The starting design is an 87-residue minibinder that lays two helices against a transposase IS116/IS110/IS902 C-terminal domain-containing protein from a marine sediment metagenome.

Target: MEEEINVIGRIATEGYDDFQRVRIASANRIRDIVRKTIEGIGFNEVEEKKGEKDYTKKYTDTQLFQKLEEVYKQGQISDREYKYMIRCKEIMKDSKALEKKYQKIMMDFISDQEIYIRFLSKIRGIGPILSANLIKAINNCAQYDTVSKLWAHCGQSVINGKAPQRKKGERISYNPKLRMFVWKISDSLLKQNKAYYRQIYDTEKEKQLNKTYNIGDLYDKYGKPYEEGDTQLKKGHAHNRALRKMRKIFLDHYWHASRELNHLPAEKNYVEGVLQHNHIITWKKAISREGSGS

Starting design: MDKYEELFRKINRLDAEIEDAFEKYMEERIKFYDSDDDDDDDEEFYTEFADEFWPKMFPMFKELGKLIKAYNEELDKEEEEEEEEEE

Structure prediction before any mutation:
């Protein structure tokens, strides 16, 4: 039942998030004392760090613990402070062990599902964590009788050179949490250099950067016109369009795969704004090509 | 003046701001995605996203959800008023 999947999916994914938050918070407490000690900032002082990037976030756990040892051996933190930092380190380890238990629960949730076995598990950048969250959120796509409804729910409606537009007086159905999650997927797919979905991004970005528009046809994401005489997309705008195309194609493949595997009607792909050529690559062909871009 | 029109404008503005923030985040990250040491570590990616990007974005998405709820509620009020006038 759809209700049972929602309960199991919530247990698995929310449990992982709970212990991840504890682990990250404990690590940040260690980062705070290390950074304040190195910078000579008193522990009780109020910090105002607008625009500054915390360089300790770049440390691996090993590097962070090495820095903690260094400041302790140099006498820059007390034995008592060091003891409490060692407790934070222990909490990090315990929380990570619990995260691993929830990864197994997520795997149990997804491992016998056809959409995971036949599609998601074959995509570089889509591991058990992202798979469990995606299946929890959109399941078999029964509620989306067209792929356009899935795109709208994910906040991926077509943008014609302007900020996203919705008709006045129409109910807004898209889900902000799902939109945010699809962005997590986008980042992971983008990270996979030379993989199939990354190549969709690379190809579209180059196409958009080379395209010439009529004067007066270009607007930024806020609806403000480009400077007079501009006929080329700015890099950021081209990047955003390429990311959107990559996301929409991935969701299109998920929608078709999920509905076909669950014996639901699967109409032709929506071609406007996403597919502008004679041939549409099916999800089966996409996963066979996923290995060839390596 | 319709309240849902004001909410609609706020929704569109916030949506553009969210997209701008995501665009900037991805531009910074893509600089590091062309190296040979890219990997498939789902956990490390999820941790970085949860630690760096999510705390900045969560308030914006929470506000967007509130605006969408208010917008849809204003539409529901107008439907109820139209039904009462027909009776």
């Amino acid at each position: 039942m759809e209700e049972e999947i929602n309960v199991i999916g919530r247990i698995a994914t929310e449990g992982y998030d709970d212990f991840q938050r504890v682990r990250i918070a404990s690590a940040n407490r260690i980062r705070d004392i290390v950074r304040k000690t190195i910078e000579g900032i008193g522990f009780n002082e109020v910090e105002e760090k607008k625009g500054e990037k915390d360089y300790t976030k770049k440390y691996t756990d090993t590097q962070l613990f090495q820095k903690l040892e260094e400041v302790y051996k140099q006498g820059q933190i007390s034995d008592r402070e060091y003891k409490y930092m060692i407790r934070c380190k222990e909490i990090m380890k315990d929380s990570k062990a619990l995260e691993k238990k929830y990864q197994k629960i997520m795997m149990d949730f997804i491992s016998d599902q056809e959409i995971y076995i036949r599609f998601l598990s074959k995509i570089r950048g889509i591991g058990p964590i992202l798979s469990a969250n995606l299946i929890k959120a959109i399941n078999n796509c029964a509620q989306y009788d067209t792929v356009s409804k899935l795109w709208a729910h994910c906040g991926q409606s077509v943008i014609n050179g302007k900020a996203p537009q919705r008709k006045k007086g129409e109910r807004i159905s898209y889900n902000p949490k799902l939109r945010m999650f699809v962005w997590k997927i986008s980042d992971s797919l983008l990270k996979q250099n030379k993989a199939y979905y990354r190549q969709i991004y690379d190809t579209e970005k180059e196409k958009q950067l080379n395209k010439t528009y009529n004067i007066g046809d270009l607007y930024d994401k806020y609806g403000k016109p480009y400077e007079e005489g501009d006929t080329q997309l700015k890099k950021g705008h081209a990047h955003n369009r390429a990311l959107r195309k990559m996301r929409k194609i991935f969701l299109d493949h998920y929608w078709h795969a999920s509905r076909e595997l669950n014996h639901l009607p699967a109409e032709k792909n929506y071609v406007e704004g996403v597919l502008q050529h004679n041939h549409i690559i099916t999800w089966k062909k996409a996963i066979s090509r996923e290995g060839s871009g390596s | 003046m319709d309240k849902y029109e004001e909410l609609f404008r706020k929704i569109n503005r916030l949506d553009a701001e969210i997209e701008d923030a995501f665009e900037k985040y991805m531009e910074e990250r893509i600089k590091f995605y062309d190296s040979d040491d890219d990997d498939d570590d789902d956990e490390e990616f999820y941790t970085e996203f949860a630690d760096e990007f999510w705390p900045k974005m969560f308030p914006m998405f929470k506000e967007l959800g509130k605006l969408i709820k208010a917008y849809n509620e204003e539409l529901d009020k107008e439907e109820e008023e139209e039904e009462e006038e027909e009776e």

The first helix offers acidic side chains to target Arg166, Arg179 and Lys221, while the second runs from around target Ile24 across Met180 to the loop bearing Ile172. Both touch target Trp183. All structures and outcomes here are computed predictions, plausible but untested by measurement. Each design is compared with the best so far, called the reference.

## Design 1: F45R + I68V

Binder Phe45 rests on target Lys184, Asp187 and Ser188, and binder Ile68 on target Ile172, Tyr174 and Pro176. Introducing both edits gives a predicted improvement in binding, and this becomes the reference. The pose shifts: Arg45 hydrogen-bonds to the target's Lys58 backbone and touches Thr60, while Val68 keeps only Ile172. The new polar anchor may outweigh the lost packing.

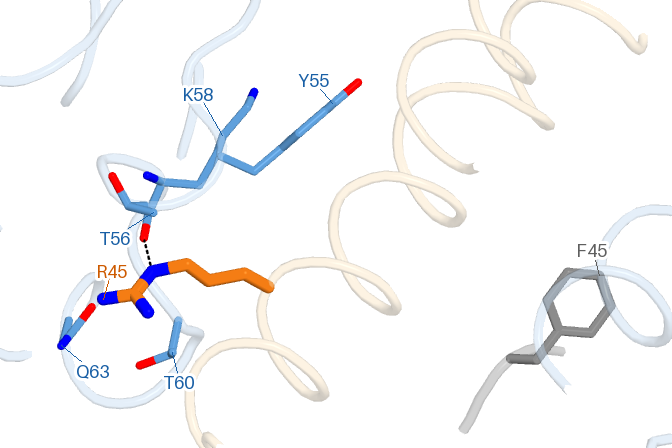
F45R near target Lys58 and Thr60, with the old binder overlaid on the new pose (old side chain gray, new orange, target residues blue). Here and below, any dashes link polar atoms that lie close in one sampled model; the discussion ignores those that don't recur across predictions.

## Design 2: D39S + D51E

Binder Asp39, in a loop, has no lasting contact; Asp51 pairs with target Arg23 and touches Ile24. With these edits, predicted affinity holds, and the reference stays. Ser39 remains free, and Glu51 keeps the salt bridge without touching Ile24, suggesting that either acid serves.

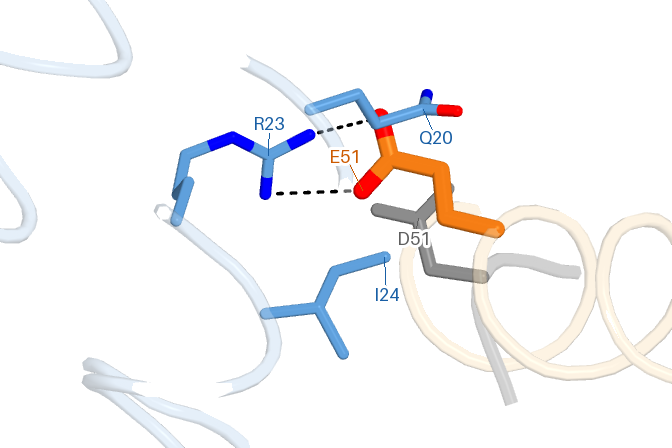
D51E beside target Gln20, Arg23 and Ile24.

## Design 3: F22E + F58I

Binder Phe22 lies against target Trp183 and Leu243, and binder Phe58 against target Met180. The variant shows reduced binding in the model and is dropped. Glu22 hydrogen-bonds to Trp183 and pairs with target Arg247 but leaves Leu243, Ile58 loses contact, and the pose shifts. A charge on this hydrophobic patch is the likely cost.

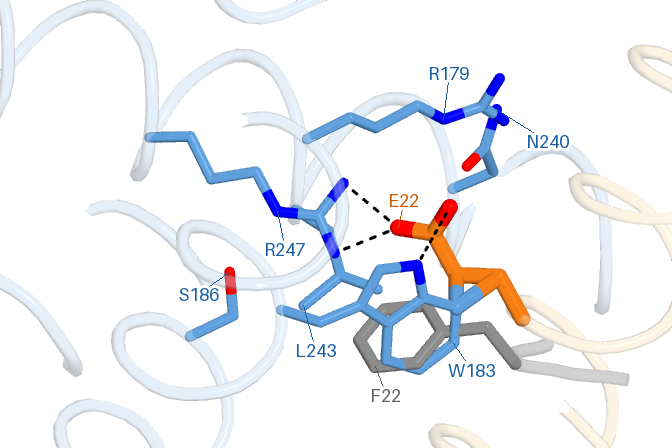
F22E among target Trp183, Leu243 and Arg247.

## Design 4: F8E + A16N + E27K

In the reference, binder Phe8 has no stable partner, Ala16 touches target Lys221 and Tyr222, and Glu27 grazes target His239. Predicted binding improves, and all three edits are carried forward. Glu8 forms a salt bridge with target Arg166, Asn16 only brushes Tyr222, and Lys27 is free. An acid plausibly suits this basic loop, though its contribution is not isolated.

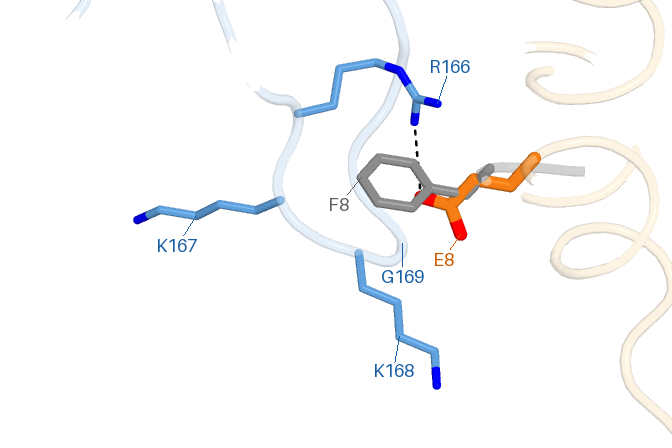
F8E beside target Arg166, Lys167 and Lys168.

## Design 5: I18M + E43D + L64Y

Binder Ile18 touches target Trp183, Glu43 pairs with target Lys191, and Leu64 sits on target Pro176. Together the edits are a predicted loss for binding and are discarded. Met18 stays on Trp183, the shorter Asp43 hardly reaches Lys191, and Tyr64 trades Pro176 for target Val158 and Tyr174. Binder Glu8 also loses its salt bridge, so several changes could be responsible.

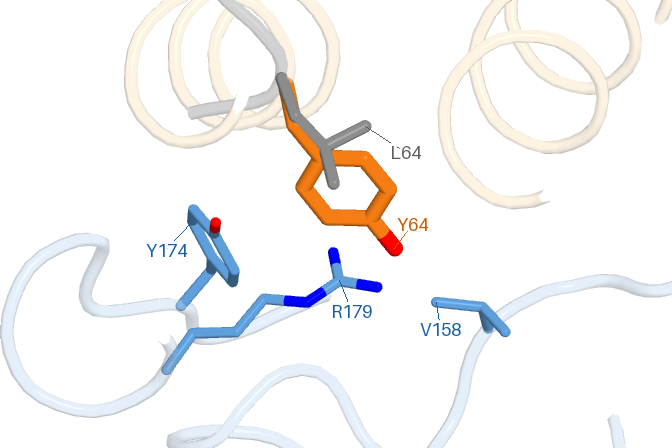
L64Y near target Val158, Tyr174 and Arg179, with the old binder overlaid on the new pose.

## Design 6: D20S + Y71D

Binder Asp20 pairs with target Lys221 and hydrogen-bonds to Tyr222; binder Tyr71 covers target Glu170 and Ile172, bonding to the former's backbone. Introducing the pair brings a predicted decline in binding, so the reference stands. Ser20 loses both bonds, and Asp71 gives up the ring's contacts for a salt bridge with target Arg166, apparently too little compensation.

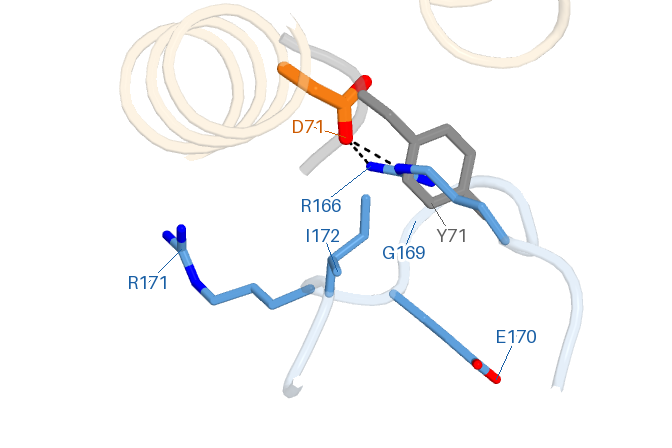
Y71D near target Arg166, Glu170 and Ile172.

## Design 7: I30Q + F58L

Binder Ile30 contacts target His239, while Phe58 skims target Lys177 and Met180. With both replaced, modelled affinity is steady, and neither edit is kept. Gln30 only grazes target Lys205, and Leu58 settles against target Asp17 and Met180. These small losses and gains may cancel.

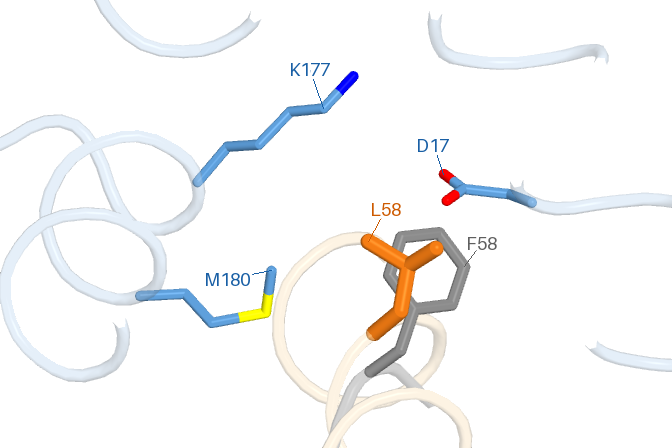
F58L among target Asp17, Lys177 and Met180.

## Design 8: N16E + D34N

Binder Asn16 brushes target Tyr222, and Asp34 forms a salt bridge with target Arg198. The variant shows unchanged predicted binding and is set aside. Glu16 finds no partner, and Asn34 lies only loosely near target Arg198 and Lys205. That salt bridge therefore seems dispensable.

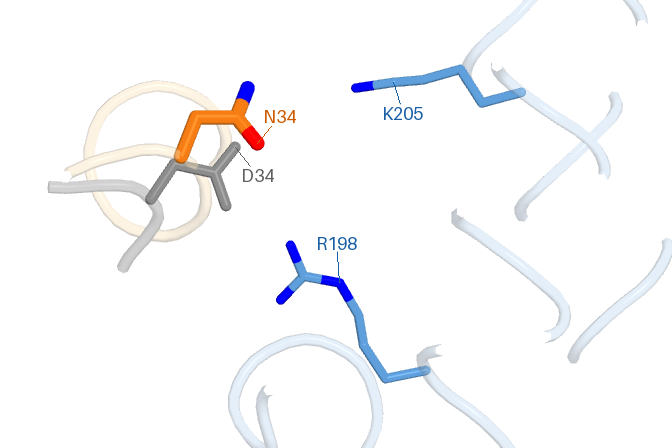
D34N near target Arg198 and Lys205.

## Design 9: K3E + E48Q

Binder Lys3 has no persistent contact, while Glu48 lies against target Thr60 and Asp61, placing two acids close together. Computed binding improves, making this the reference. Glu3 is also free, whereas Gln48 keeps the packing and hydrogen-bonds to the Asp61 backbone. Binder Arg45 adds bonds to target Lys58 and Gln63. Relief of charge repulsion is the likely explanation.

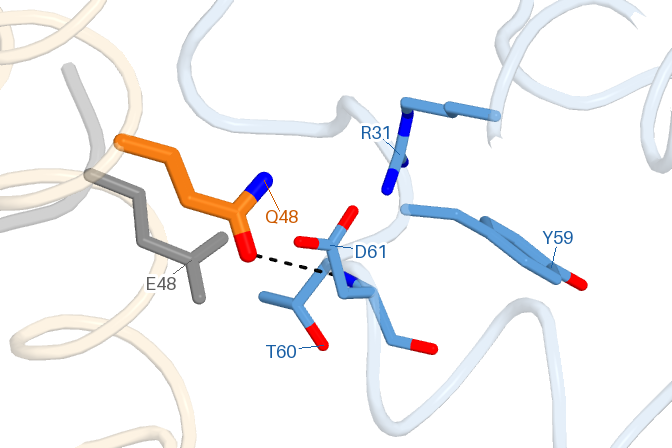
E48Q beside target Thr60 and Asp61.

## Design 10: P55L + V68I

Binder Pro55 touches target Ile24, and Val68 touches target Ile172. The pair is a predicted gain for binding and is carried forward. Leu55 adds target Arg21, while the restored Ile68 again spans Ile172, Tyr174 and Pro176. Fuller nonpolar packing probably helps, and removing a proline may steady the helix.

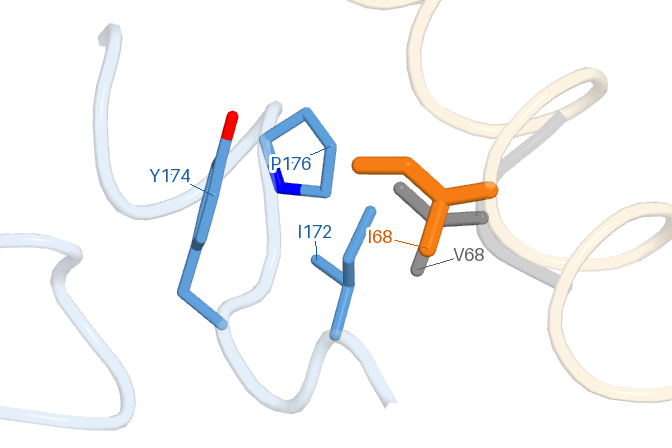
V68I against target Ile172, Tyr174 and Pro176.

## Design 11: Y46E + E52N

Binder Tyr46 grazes target Lys191, and Glu52 pairs with target Lys58. Introducing these edits yields no predicted shift in binding, and the reference remains. Glu46 takes over the Lys191 salt bridge from binder Glu43, so that gain is probably just an exchange. Asn52 loses its pairing and skims target Ile24 and Asn28.

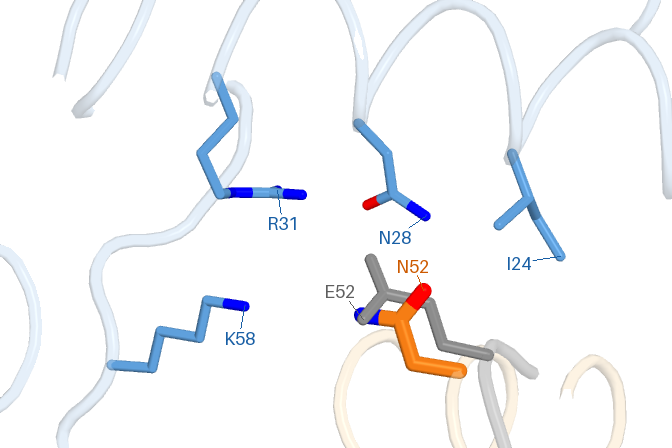
E52N near target Ile24, Asn28 and Lys58.

## Design 12: R45S + M57V

Binder Arg45 stretches along target Thr56, Lys58 and Thr60, hydrogen-bonding to the Lys58 backbone and Gln63; binder Met57 brushes target Met180. With these edits, predicted affinity falls, and both are dropped. Ser45 scarcely reaches Lys58, Val57 has no partner, and binder Asp41 and Glu44 lose hydrogen bonds nearby. The long arginine appears to support this whole polar patch.

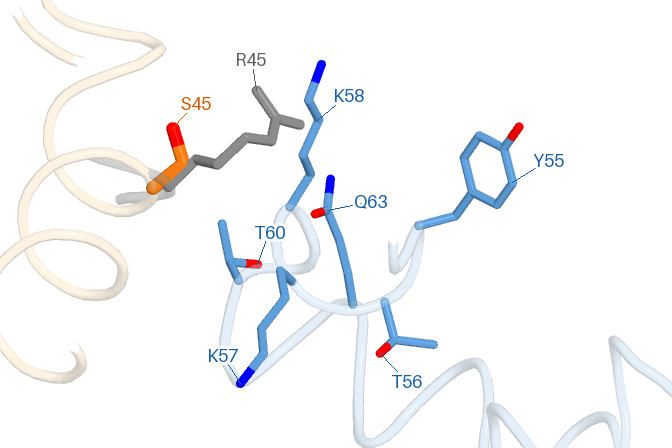
R45S near target Thr56, Lys58, Thr60 and Gln63.

## Design 13: E23D + Y71W

Binder Glu23 pairs with target Lys221; Tyr71 covers target Glu170 and Ile172 and hydrogen-bonds to Arg166 and the Glu170 backbone. The variant shows similar binding in the model and is not adopted. Asp23 retains the salt bridge and adds a bond to target Asn240. Trp71 keeps Ile172 and the backbone bond, suggesting that either ring fits.

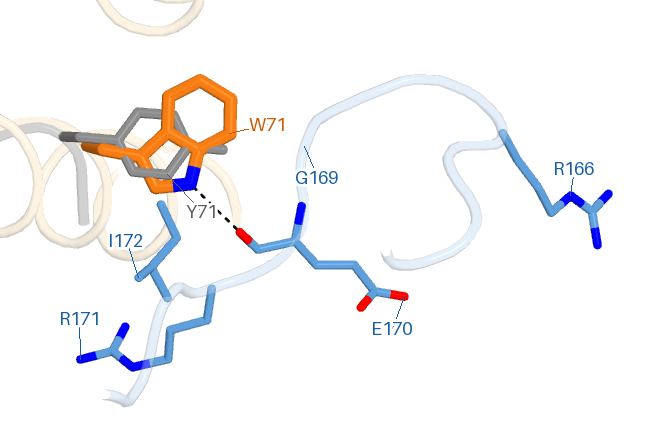
Y71W beside target Gly169, Glu170 and Ile172.

## Design 14: F32Y + F58D

Binder Phe32 rests on target Thr56, and Phe58 is just within reach of target Met180. Predicted binding holds, leaving the reference in place. Tyr32 loses contact, while Asp58 pairs with target Arg21. Position 58 seems tolerant, which points further toward F22E as the liability in design 3.

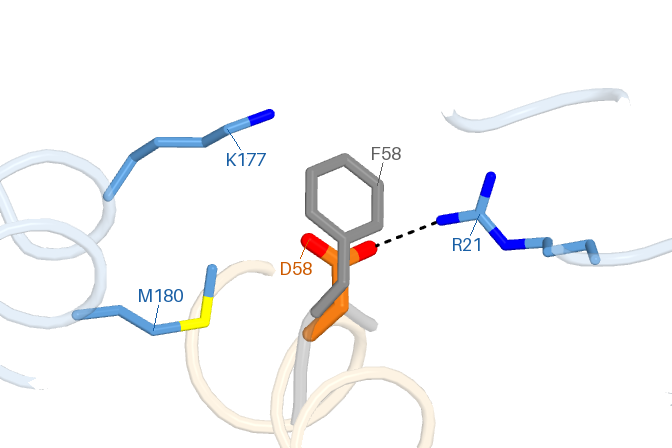
F58D near target Arg21, Lys177 and Met180.

## Design 15: E8G + F22M

Binder Glu8 pairs with target Arg166, and Phe22 lies on target Trp183 and Leu243. The edits are neutral for predicted binding and are not retained. Gly8 loses the salt bridge, which questions its importance in design 4. Met22 keeps only Trp183, but unlike glutamate it preserves a nonpolar surface, which may suffice.

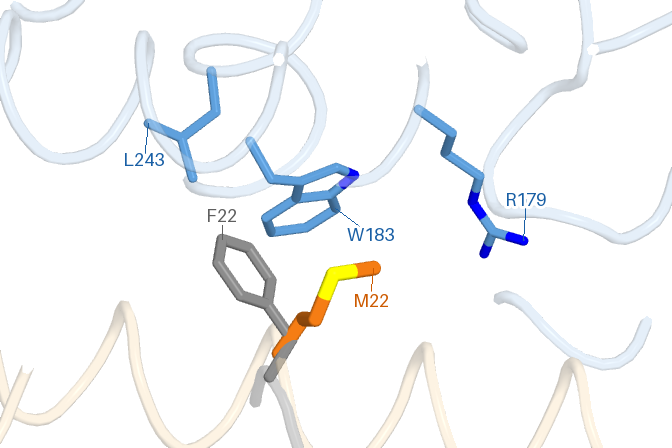
F22M near target Arg179, Trp183 and Leu243.

## Design 16: L55Y + F61W + I68D

Binder Leu55 touches target Arg21 and Ile24. Binder Phe61 nestles among target Pro176, Arg179, Met180 and Trp183, and binder Ile68 against target Ile172, Tyr174 and Pro176. Introducing all three causes a large predicted decline in binding, and they are discarded. Tyr55 adds target Ala25, but Trp61 loses Arg179 and Trp183, and Asp68 abandons its packing to pair with target Arg166. Binder Ile11 and Tyr71 also leave Ile172. Disruption of this hydrophobic cluster is the probable cause, though no single edit is isolated.

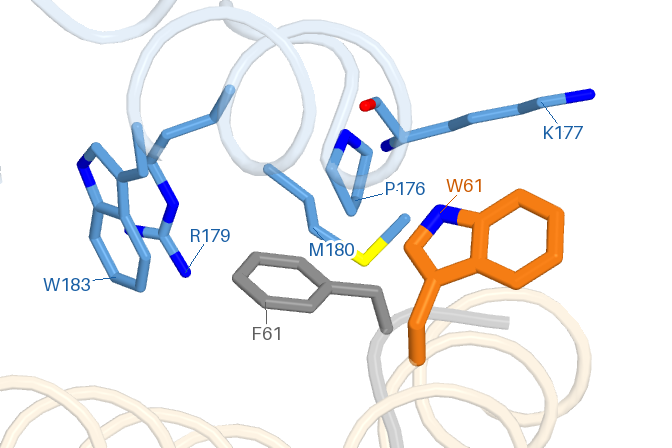
F61W among target Pro176, Arg179, Met180 and Trp183.

## The final design

Design 10 is the best overall, with a confidently modelled interface and far better predicted binding than the start. It carries K3E + F8E + A16N + E27K + F45R + E48Q + P55L, with position 68 back to isoleucine.

Final design: MDEYEELERKINRLDNEIEDAFEKYMKERIKFYDSDDDDDDDEERYTQFADEFWLKMFPMFKELGKLIKAYNEELDKEEEEEEEEEE

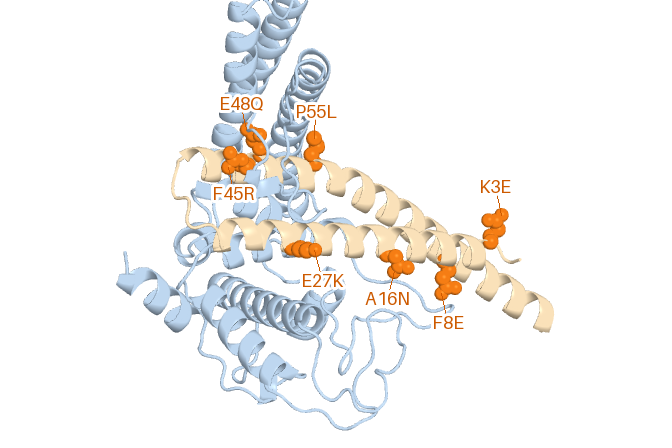
The final complex, with the target pale blue, the binder pale orange and side chains that differ from the start as orange spheres.

The predictions favor a nonpolar center: binder Ile18, Phe22, Trp54 and Phe61 around target Trp183, and binder Ile11, Leu64, Ile68 and Tyr71 along the target stretch from Ile172 to Pro176. Methionine appears acceptable at binder position 22 and tryptophan at 71, while leucine at 55 suits target Ile24.

Around this center, the favored design sets binder acids against target bases: Asp15 and Glu19 with Arg179, Asp20 and Glu23 with Lys221, Glu43 with Lys191, and Asp51 with Arg23. Near target Lys58 to Gln63, the predictions favor a long hydrogen-bonding arginine at binder position 45 and a neutral amide at 48.

Since edits come in groups, the cautions are inferences. They argue against acids at binder positions 22, 68 and 71, even when a salt bridge results, as well as short side chains at 45, larger rings at 61 and 64, and an acid facing target Asp61.